# Refining a Nanobody Against an SMI1/KNR4 Family Protein

The target was an SMI1/KNR4 family protein from Gammaproteobacteria, possibly one domain of it.

Target sequence: MNILQNLNSKLKIETSESAASSDAINILKQFSKIELPFDYCEIVSEMTEIEILVDNDRYFRIWSPDGCIEMNEAYQIQHYIPCSLAIGDDEGGSALIIMIGNKGFGLYKVDFGDLGFDDAEFISSSLRSLLVDGVGLEKI

Starting binder, a nanobody numbered sequentially along the chain: QVQLQESGGGLVQAGGSLRLSCAASGSITNINVMGWYRQAPGKQREFVAISLPRSTRYAGSVKGRFTISRDNAKNTVYLQMNSLEPEDTAVYYCNVVYGLENYWGQGTQVTVSA

The predicted pose of the binder on its target:
């Protein structure tokens, strides 16, 4: 089931960039300390740098593979939260991070300036749960 | 600690331009991320632009109109805002992330009149 063709009705894609190449995805796989979620790979194979409007009120962004590498390096995400990968942000100063936190494996929100396991807020169990089912959208 | 000093806000007519600047000072070297966010009355703070070591990133609503740049020797980030529109009216905040700490400026008001 294609995630971007079945977006929750609360979501509207505002801007995006071209799909990632398989090479770009593979380079991110080599960078990542965790296995890339299949959902992330599916999404970026269609479009990247996706700016999504929630409820005509709030934004978040899903980064390209190249964007993930640069953002994770610049903010030193893996230094502060080992075994993680930030794949987007809330366009308000917080990263959206795939990690194992206090609610298990899933997507978490962490302030870029306060990176730590104890400060991670659980958002949703997967990108599909968030984007299709709408689970966790209120926490963005 | 890091201290941020912003300047450049003000009142401008639609279609006009402004340049914001923010200097970071203190016991710091090699800040990787410097950027700008904004908050309009009744809205959440929103991303505008950030400067990364190898690239820049922009919110879709400002891409093509705003340009972020920085002078690493001065630890200063600039936001050149062209073709300003009334919806750009907001308090603009400088943001720096250094180590585990998130630093924000006091904010500077930008008002764009019709």
């Amino acid at each position: 089931m294609n995630i971007l063709q079945n977006l929750n009705s609360k979501l509207k894609i505002e801007t995006s960039e071209s799909a990632a190449s398989s090479d770009a995805i593979n380079i991110l796989k080599q960078f990542s300390k965790i296995e890339l979620p299949f959902d992330y790979c599916e999404i970026v194979s269609e479009m990247t740098e996706i700016e999504i409007l929630v409820d005509n009120d709030r934004y978040f962004r899903i980064w390209s593979p190249d964007g993930c590498i640069e953002m994770n390096e610049a903010y030193q995400i893996q230094h502060y939260i080992p075994c993680s990968l930030a794949i987007g942000d809330d366009e308000g100063g917080s990263a959206l991070i795939i990690m194992i936190g206090n609610k298990g494996f899933g997507l978490y929100k962490v302030d870029f300036g306060d990176l730590g396991f104890d400060d991670a807020e659980f958002i949703s169990s997967s990108l599909r749960s968030l984007l299709v089912d709408g689970v966790g959208l209120e926490k963005i | 600690q890091v201290q941020l000093q912003e300047s450049g806000g003000g009142l401008v007519q639609a279609g006009g331009s402004l340049r914001l600047s923010c200097a970071a000072s203190g016991s710091i070297t090699n800040i990787n991320v410097m950027g700008w966010y904004r908050q309009a009355p009744g809205k959440q703070r929103e991303f505008v632009a950030i400067s990364l070591p190898r690239s820049t990133r922009y919110a879709g609503s400002v891409k093509g109109r705003f340009t972020i740049s920085r002078d690493n020797a001065k630890n200063t980030v600039y936001l050149q805002m062209n073709s300003l529109e009334p919806e750009d009216t907001a308090v603009y905040y400088c943001n720096v992330v250094y180590g585990l700490e998130n630093y924000w400026g006091q904010g500077t008001q930008v008002t764009v009149s019709a």

Every structure and binding effect described here was computed, not measured.

## Step 1: p.Asn32Tyr, p.Leu100His, p.Asn102His

Three substitutions went in together. In CDR1, the binder's Asn32 had packed against target Ala74. In CDR3, Leu100 had rested on target Tyr80, while Asn102 hydrogen-bonded to target Asp111 and packed on Gly113.

For this trio, the model expected binding to fall, so the start remained the baseline. None of the new side chains could be placed with confidence, so the contacts cannot say which one did the harm.

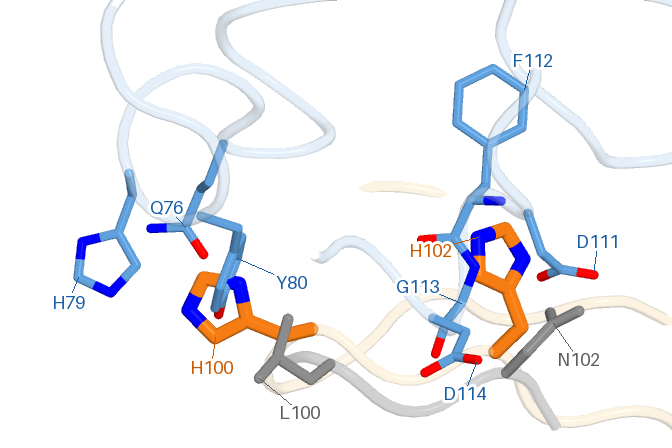
Close-up of p.Leu100His and p.Asn102His laid onto the earlier design's pose, with old side chains gray, new ones orange and target residues, including Tyr80, Asp111 and Gly113, in blue. Dashes in these pictures mark polar contacts in a single prediction; the text counts only contacts that most of the models share.

## Step 2: p.Asn102His

Here one CDR3 substitution was tried alone. Asn102 was again the residue bonded to target Asp111 and packed on Gly113.

Change: p.Asn102His. Effect on the binder's predicted hold on the target: much tighter. It became the new baseline.

His102 packed on target Tyr75 instead, and the whole pose shifted. Histidine's flat ring may suit Tyr75 better than a small amide does, though the shift makes it hard to credit one contact. Since this substitution helped alone, Tyr32, His100 or the two together probably spoiled step 1.

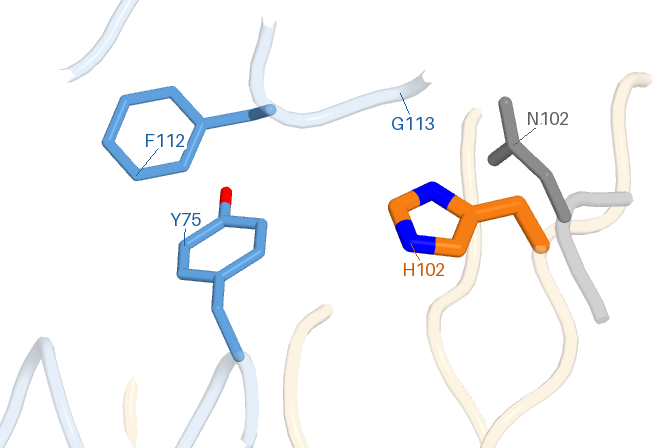
Close-up of p.Asn102His, with the old binder laid onto the new pose, near target Tyr75, Phe112 and Gly113.

## Step 3: p.Pro53Phe, p.Arg54Gly

Both substitutions sat in CDR2. Pro53 had only grazed target Glu70. Arg54 held that same glutamate three ways: a hydrogen bond from its backbone, side-chain packing and a salt bridge.

Together, p.Pro53Phe and p.Arg54Gly may render the binder, relative to the baseline, less potent at binding the target, by the model's estimate. They were not kept.

Neither new residue kept a steady contact with the target. Glycine has no side chain, so the charge pairing with Glu70 was gone, which is a likely part of the loss. Phe53's share is unknown.

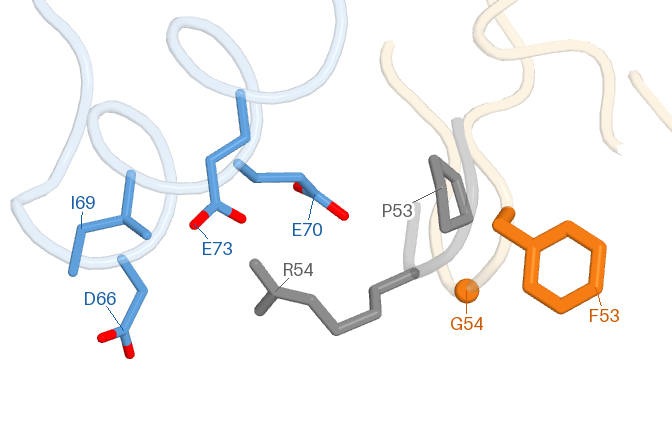
Close-up of p.Arg54Gly and p.Pro53Phe beside target Asp66, Ile69, Glu70 and Glu73.

## Step 4: p.Val97Tyr

Val97, in CDR3, had packed on target Tyr75.

Looked at p.Val97Tyr in this step. Predicted call: reduces binding. The baseline kept its valine.

That is surprising, because Tyr97 appeared to gain contacts. It still packed on Tyr75, and its side chain hydrogen-bonded to that residue's backbone and to Tyr80. Elsewhere, the binder's Asn32 lost its hydrogen bond to the backbone of Ala74. That loss may have mattered, but the contacts do not settle the question.

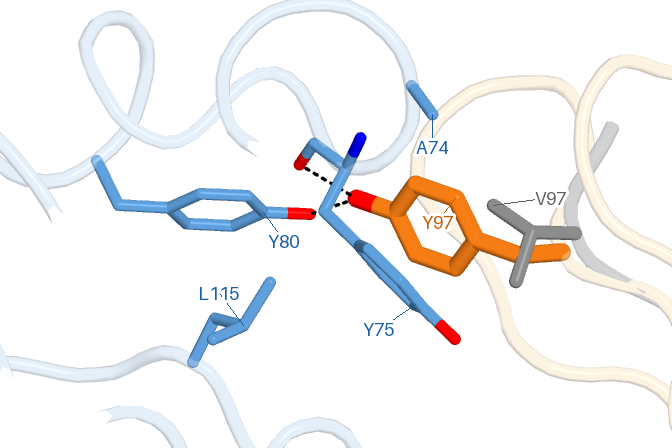
Close-up of p.Val97Tyr near target Ala74, Tyr75, Tyr80 and Leu115.

## Step 5: p.Ile50Met, p.Pro53Lys

Two CDR2 positions changed. Ile50 had packed on target Met71 and Tyr75, and Pro53 still grazed Glu70.

Applied to the baseline, p.Ile50Met with p.Pro53Lys was predicted to favor binding. Both were carried forward.

The contact list gives little reason why. Met50 touched only Met71, and Lys53 still just brushed Glu70. A positive charge near that glutamate could help, but the two substitutions were never separated.

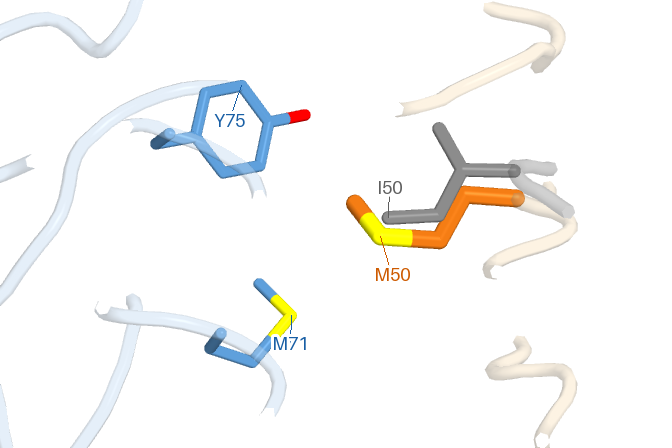
Close-up of p.Ile50Met near target Met71 and Tyr75.

## Step 6: p.Arg54Lys, p.Tyr58Lys, p.Val97Tyr

Tyrosine returned at position 97, now with two CDR2 substitutions. Arg54 had bonded to target Glu70 through its backbone and packed on it. Tyr58 made a backbone hydrogen bond to target Arg61, and Val97 packed on Tyr75.

For this set, the model expected binding to rise. All three joined the baseline.

Lys54 kept the backbone bond, while Lys58 merely brushed target Glu91. Tyr97 packed on Ala74, Tyr75 and Leu115, and its side chain bonded to the backbone of Tyr75 and to Tyr80. Having lost alone in step 4, tyrosine may depend on its surroundings. The gain belongs to the set.

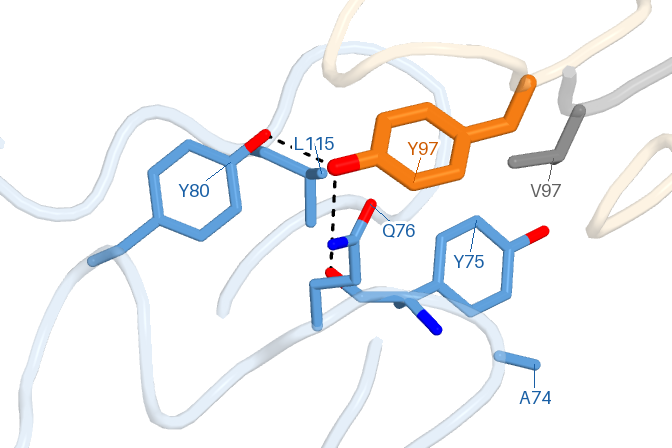
Close-up of p.Val97Tyr near target Ala74, Tyr75, Gln76, Tyr80 and Leu115.

## Step 7: p.Asn32Leu, p.Leu100Thr, p.His102Tyr

In the baseline, the Asn32 side chain bonded to the backbone of target Ala74. Leu100 packed on Gln76, His79 and Tyr80. His102 bonded through its side chain to the backbone of Phe112 and packed on Gly113 and Asp114.

Change: p.Asn32Leu, p.Leu100Thr and p.His102Tyr. Effect on the binder's predicted hold on the target: much looser. The baseline stood.

Leu32 barely reached Ala74, Thr100 kept only Tyr80, and Tyr102 packed on Tyr75, Phe112 and Gly113. Leucine cannot replace asparagine's side-chain hydrogen bond, a plausible contributor among three.

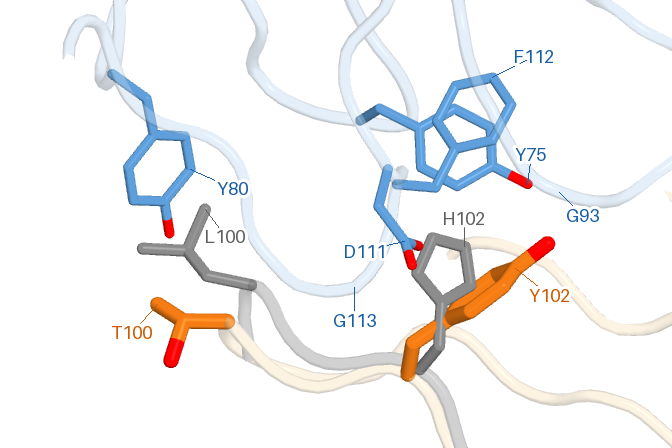
Close-up of p.His102Tyr and p.Leu100Thr, with the old binder laid onto the new pose, near target Tyr75, Tyr80, Phe112 and Gly113.

## Step 8: p.Ser55Asn, p.Leu100Lys

Ser55, in CDR2, bonded to target Glu70 through both backbone and side chain. Leu100 covered Gln76, His79 and Tyr80.

Together, p.Ser55Asn and p.Leu100Lys may render the binder, relative to the baseline, far less potent at binding the target, according to the prediction. Neither was kept.

Asn55 kept a side-chain bond to Glu70 but lost the backbone one. Lys100 packed only on His79 and made a backbone bond to Tyr80. A charged lysine probably suits this packing spot less well than greasy leucine.

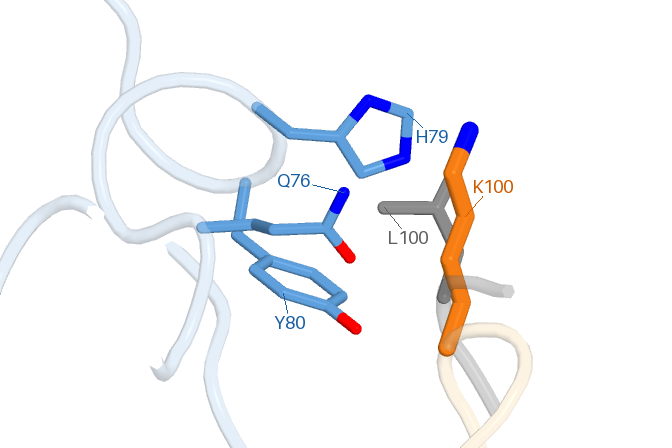
Close-up of p.Leu100Lys near target Gln76, His79 and Tyr80.

## Step 9: p.Val33Ile

Val33, in CDR1, packed on target Ala74 and Tyr75.

Looked at p.Val33Ile alone. Predicted call: reduces binding, and strongly. Valine stayed in the baseline.

Ile33 touched the same two residues, but the binder's Asn32 lost its bond to the Ala74 backbone, and Tyr97 no longer packed on Ala74. The slightly larger side chain may have crowded its neighbors.

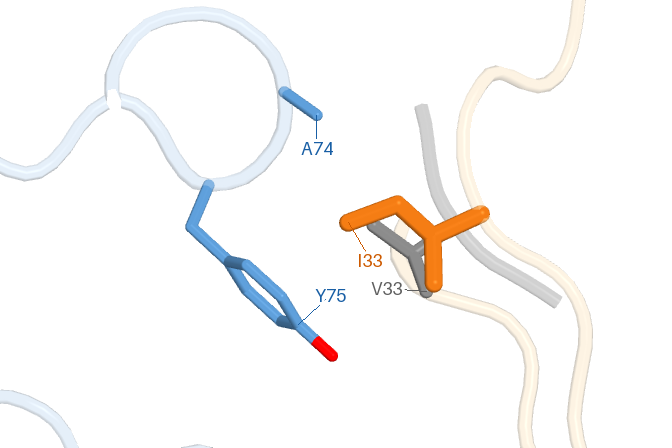
Close-up of p.Val33Ile near target Ala74 and Tyr75.

## Step 10: p.Asn32Tyr, p.Lys54Asn, p.Tyr97Arg

Asn32 bonded to the Ala74 backbone, Lys54 made its backbone bond to Glu70, and Tyr97 spanned Ala74, Tyr75 and Leu115 while bonding to Tyr75 and Tyr80.

Applied to the baseline, this trio was predicted to disfavor binding strongly. It was set aside.

Tyr32 packed on Ala74 without the hydrogen bond, and Asn54 kept its backbone contact. Arg97 still bonded to Tyr80 and to the backbones of Ala74 and Tyr75, but packed only on Tyr75. Losing tyrosine's aromatic surface may have hurt, though the trio hides each share.

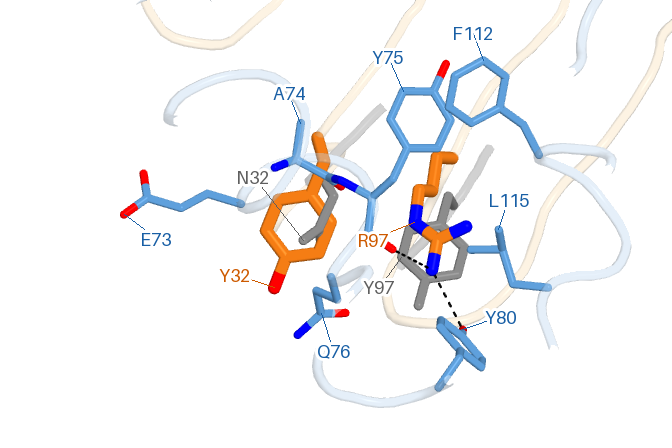
Close-up of p.Tyr97Arg and p.Asn32Tyr near target Ala74, Tyr75, Tyr80 and Leu115.

## Step 11: p.Tyr97Asp

Tyr97 was tested alone, with the same broad packing and two side-chain hydrogen bonds as before.

For p.Tyr97Asp, the model expected binding to fall. The baseline kept its tyrosine.

Asp97 packed only on Tyr75, both bonds vanished, and the pose shifted. A small, charged side chain likely cannot replace tyrosine's large ring here.

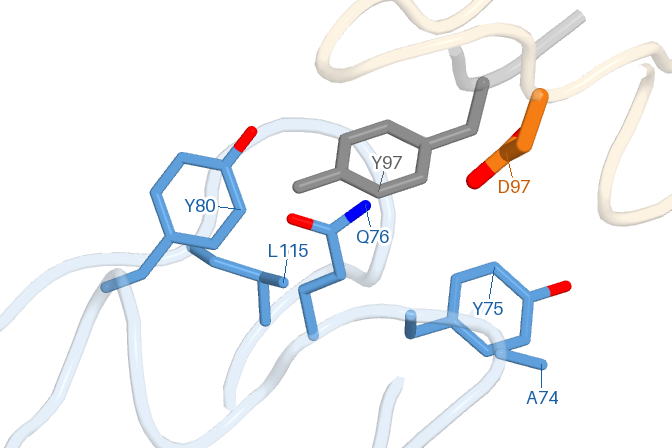
Close-up of p.Tyr97Asp near target Ala74, Tyr75, Tyr80 and Leu115.

## Step 12: p.Ser55Ala, p.Leu100Pro

Ser55 held Glu70 with its two hydrogen bonds, and Leu100 packed on Gln76, His79 and Tyr80.

Change: p.Ser55Ala and p.Leu100Pro. Effect on the binder's predicted hold on the target: much looser. The baseline was unchanged.

Ala55 barely met Glu70, Pro100 kept only Tyr80, and the pose moved. Alanine has no hydroxyl to bond with Glu70, which may explain part of the loss.

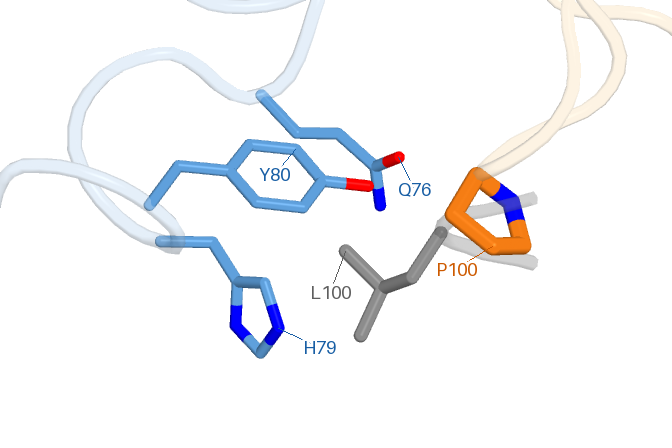
Close-up of p.Leu100Pro near target Gln76, His79 and Tyr80.

## Step 13: p.Ser55Arg, p.Tyr97Val

Ser55 again supplied two bonds to Glu70, and Tyr97 its packing and bonds around Tyr75 and Tyr80.

Together, p.Ser55Arg and p.Tyr97Val may render the binder, relative to the baseline, about equally potent at binding the target, as modelled. With no clear gain, they were not carried forward.

Arg55 formed salt bridges with target Glu49, Asp66 and Glu70, while Val97 packed only on Tyr75. The new charge pairs may have offset what tyrosine had supplied.

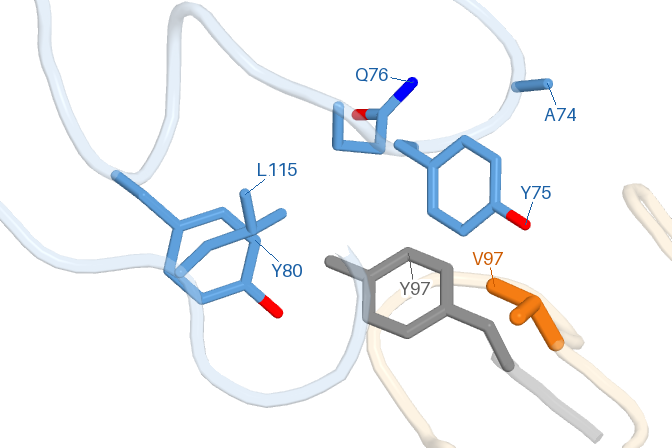
Close-up of p.Tyr97Val near target Ala74, Tyr75, Tyr80 and Leu115.

## Step 14: p.Ser55Arg, p.Arg57Ser, p.Leu100Arg

Ser55 and Leu100 had their usual contacts. Arg57, in CDR2, formed a salt bridge with target Glu49 and packed on Trp63 and Met71, despite lying near the like-charged Arg61.

Looked at these three together. Predicted call: reduces binding, by a wide margin. The baseline held.

No new side chain had a trustworthy position. Serine cannot form Arg57's salt bridge, a possible cause, but Arg100 is equally suspect.

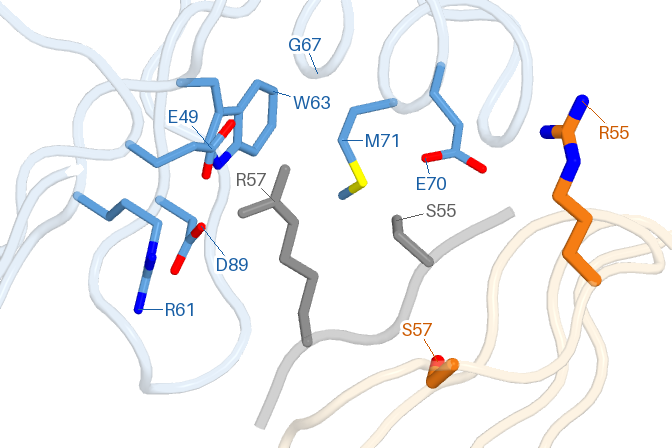
Close-up of p.Arg57Ser and p.Ser55Arg laid onto the earlier design's pose, near target Glu49, Trp63, Glu70 and Met71.

## Step 15: p.Ala59Pro, p.His102Phe

Ala59, at the end of CDR2, only brushed target Glu91. His102 bonded to the Phe112 backbone and packed on Gly113 and Asp114.

Applied to the baseline, p.Ala59Pro with p.His102Phe was predicted to disfavor binding strongly. Neither was adopted.

Pro59 grazed Glu51, Arg61 and Glu91. Phe102 packed on Tyr75, Phe112 and Gly113, but phenylalanine cannot make histidine's side-chain hydrogen bond, which may have contributed.

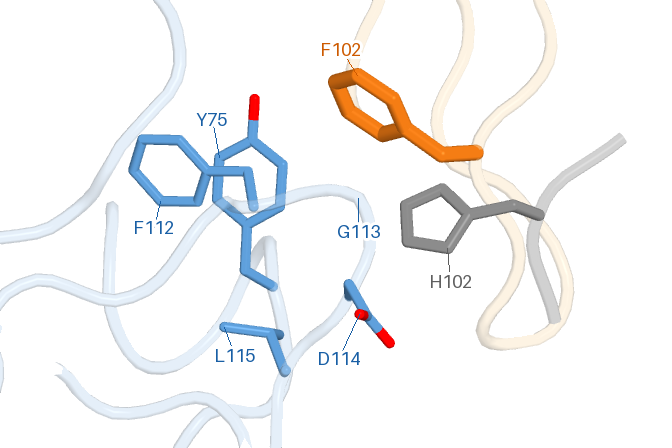
Close-up of p.His102Phe near target Tyr75, Phe112, Gly113 and Asp114.

## The best design

The overall best was the baseline set in step 6, carrying p.Ile50Met, p.Pro53Lys, p.Arg54Lys, p.Tyr58Lys, p.Val97Tyr and p.Asn102His. Its binding was predicted to be far better than the start's.

Final binder sequence: QVQLQESGGGLVQAGGSLRLSCAASGSITNINVMGWYRQAPGKQREFVAMSLKKSTRKAGSVKGRFTISRDNAKNTVYLQMNSLEPEDTAVYYCNVYYGLEHYWGQGTQVTVSA

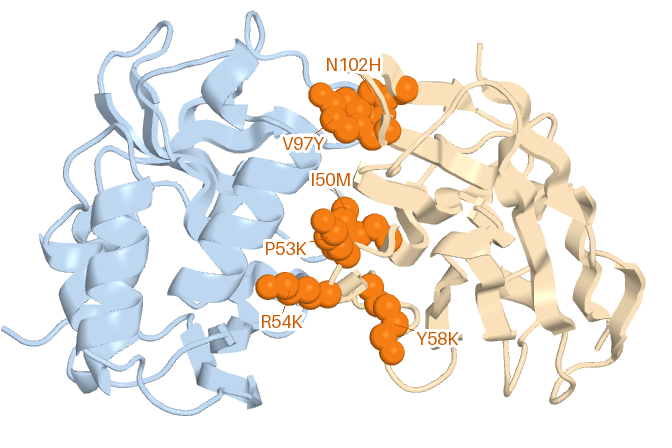
The whole final complex, with the target pale blue, the binder pale orange and the side chains that differ from the start shown as orange spheres.

## What this target wants from a binder

The predictions favored histidine at 102: it beat asparagine alone, while tyrosine and phenylalanine appeared only in losing sets. A ring by itself may not be enough there.

At 33, valine was favored, and even isoleucine cost a great deal. At 32, asparagine's small polar side chain, able to bond to the Ala74 backbone, looked safest; tyrosine and leucine came only in losing combinations. At 100, leucine was the consistent choice, since histidine, threonine, lysine, proline and arginine all sat in sets that lost, though never alone.

Position 97 depended on context. Tyrosine lost alone early and later belonged to a winning set, valine with Arg55 roughly matched it, and aspartate was disfavored outright.

CDR2 faced acidic residues, notably Glu49 and Glu70. Lysines at 53, 54 and 58 came in with winning sets, as did methionine at 50, and keeping arginine at 57 seemed prudent. Serine at 55 was a sound default; arginine there was tolerated once, beside Val97. The predictions advised against stripping polar or positive groups from this loop, and against adding charge or losing bulk at 100.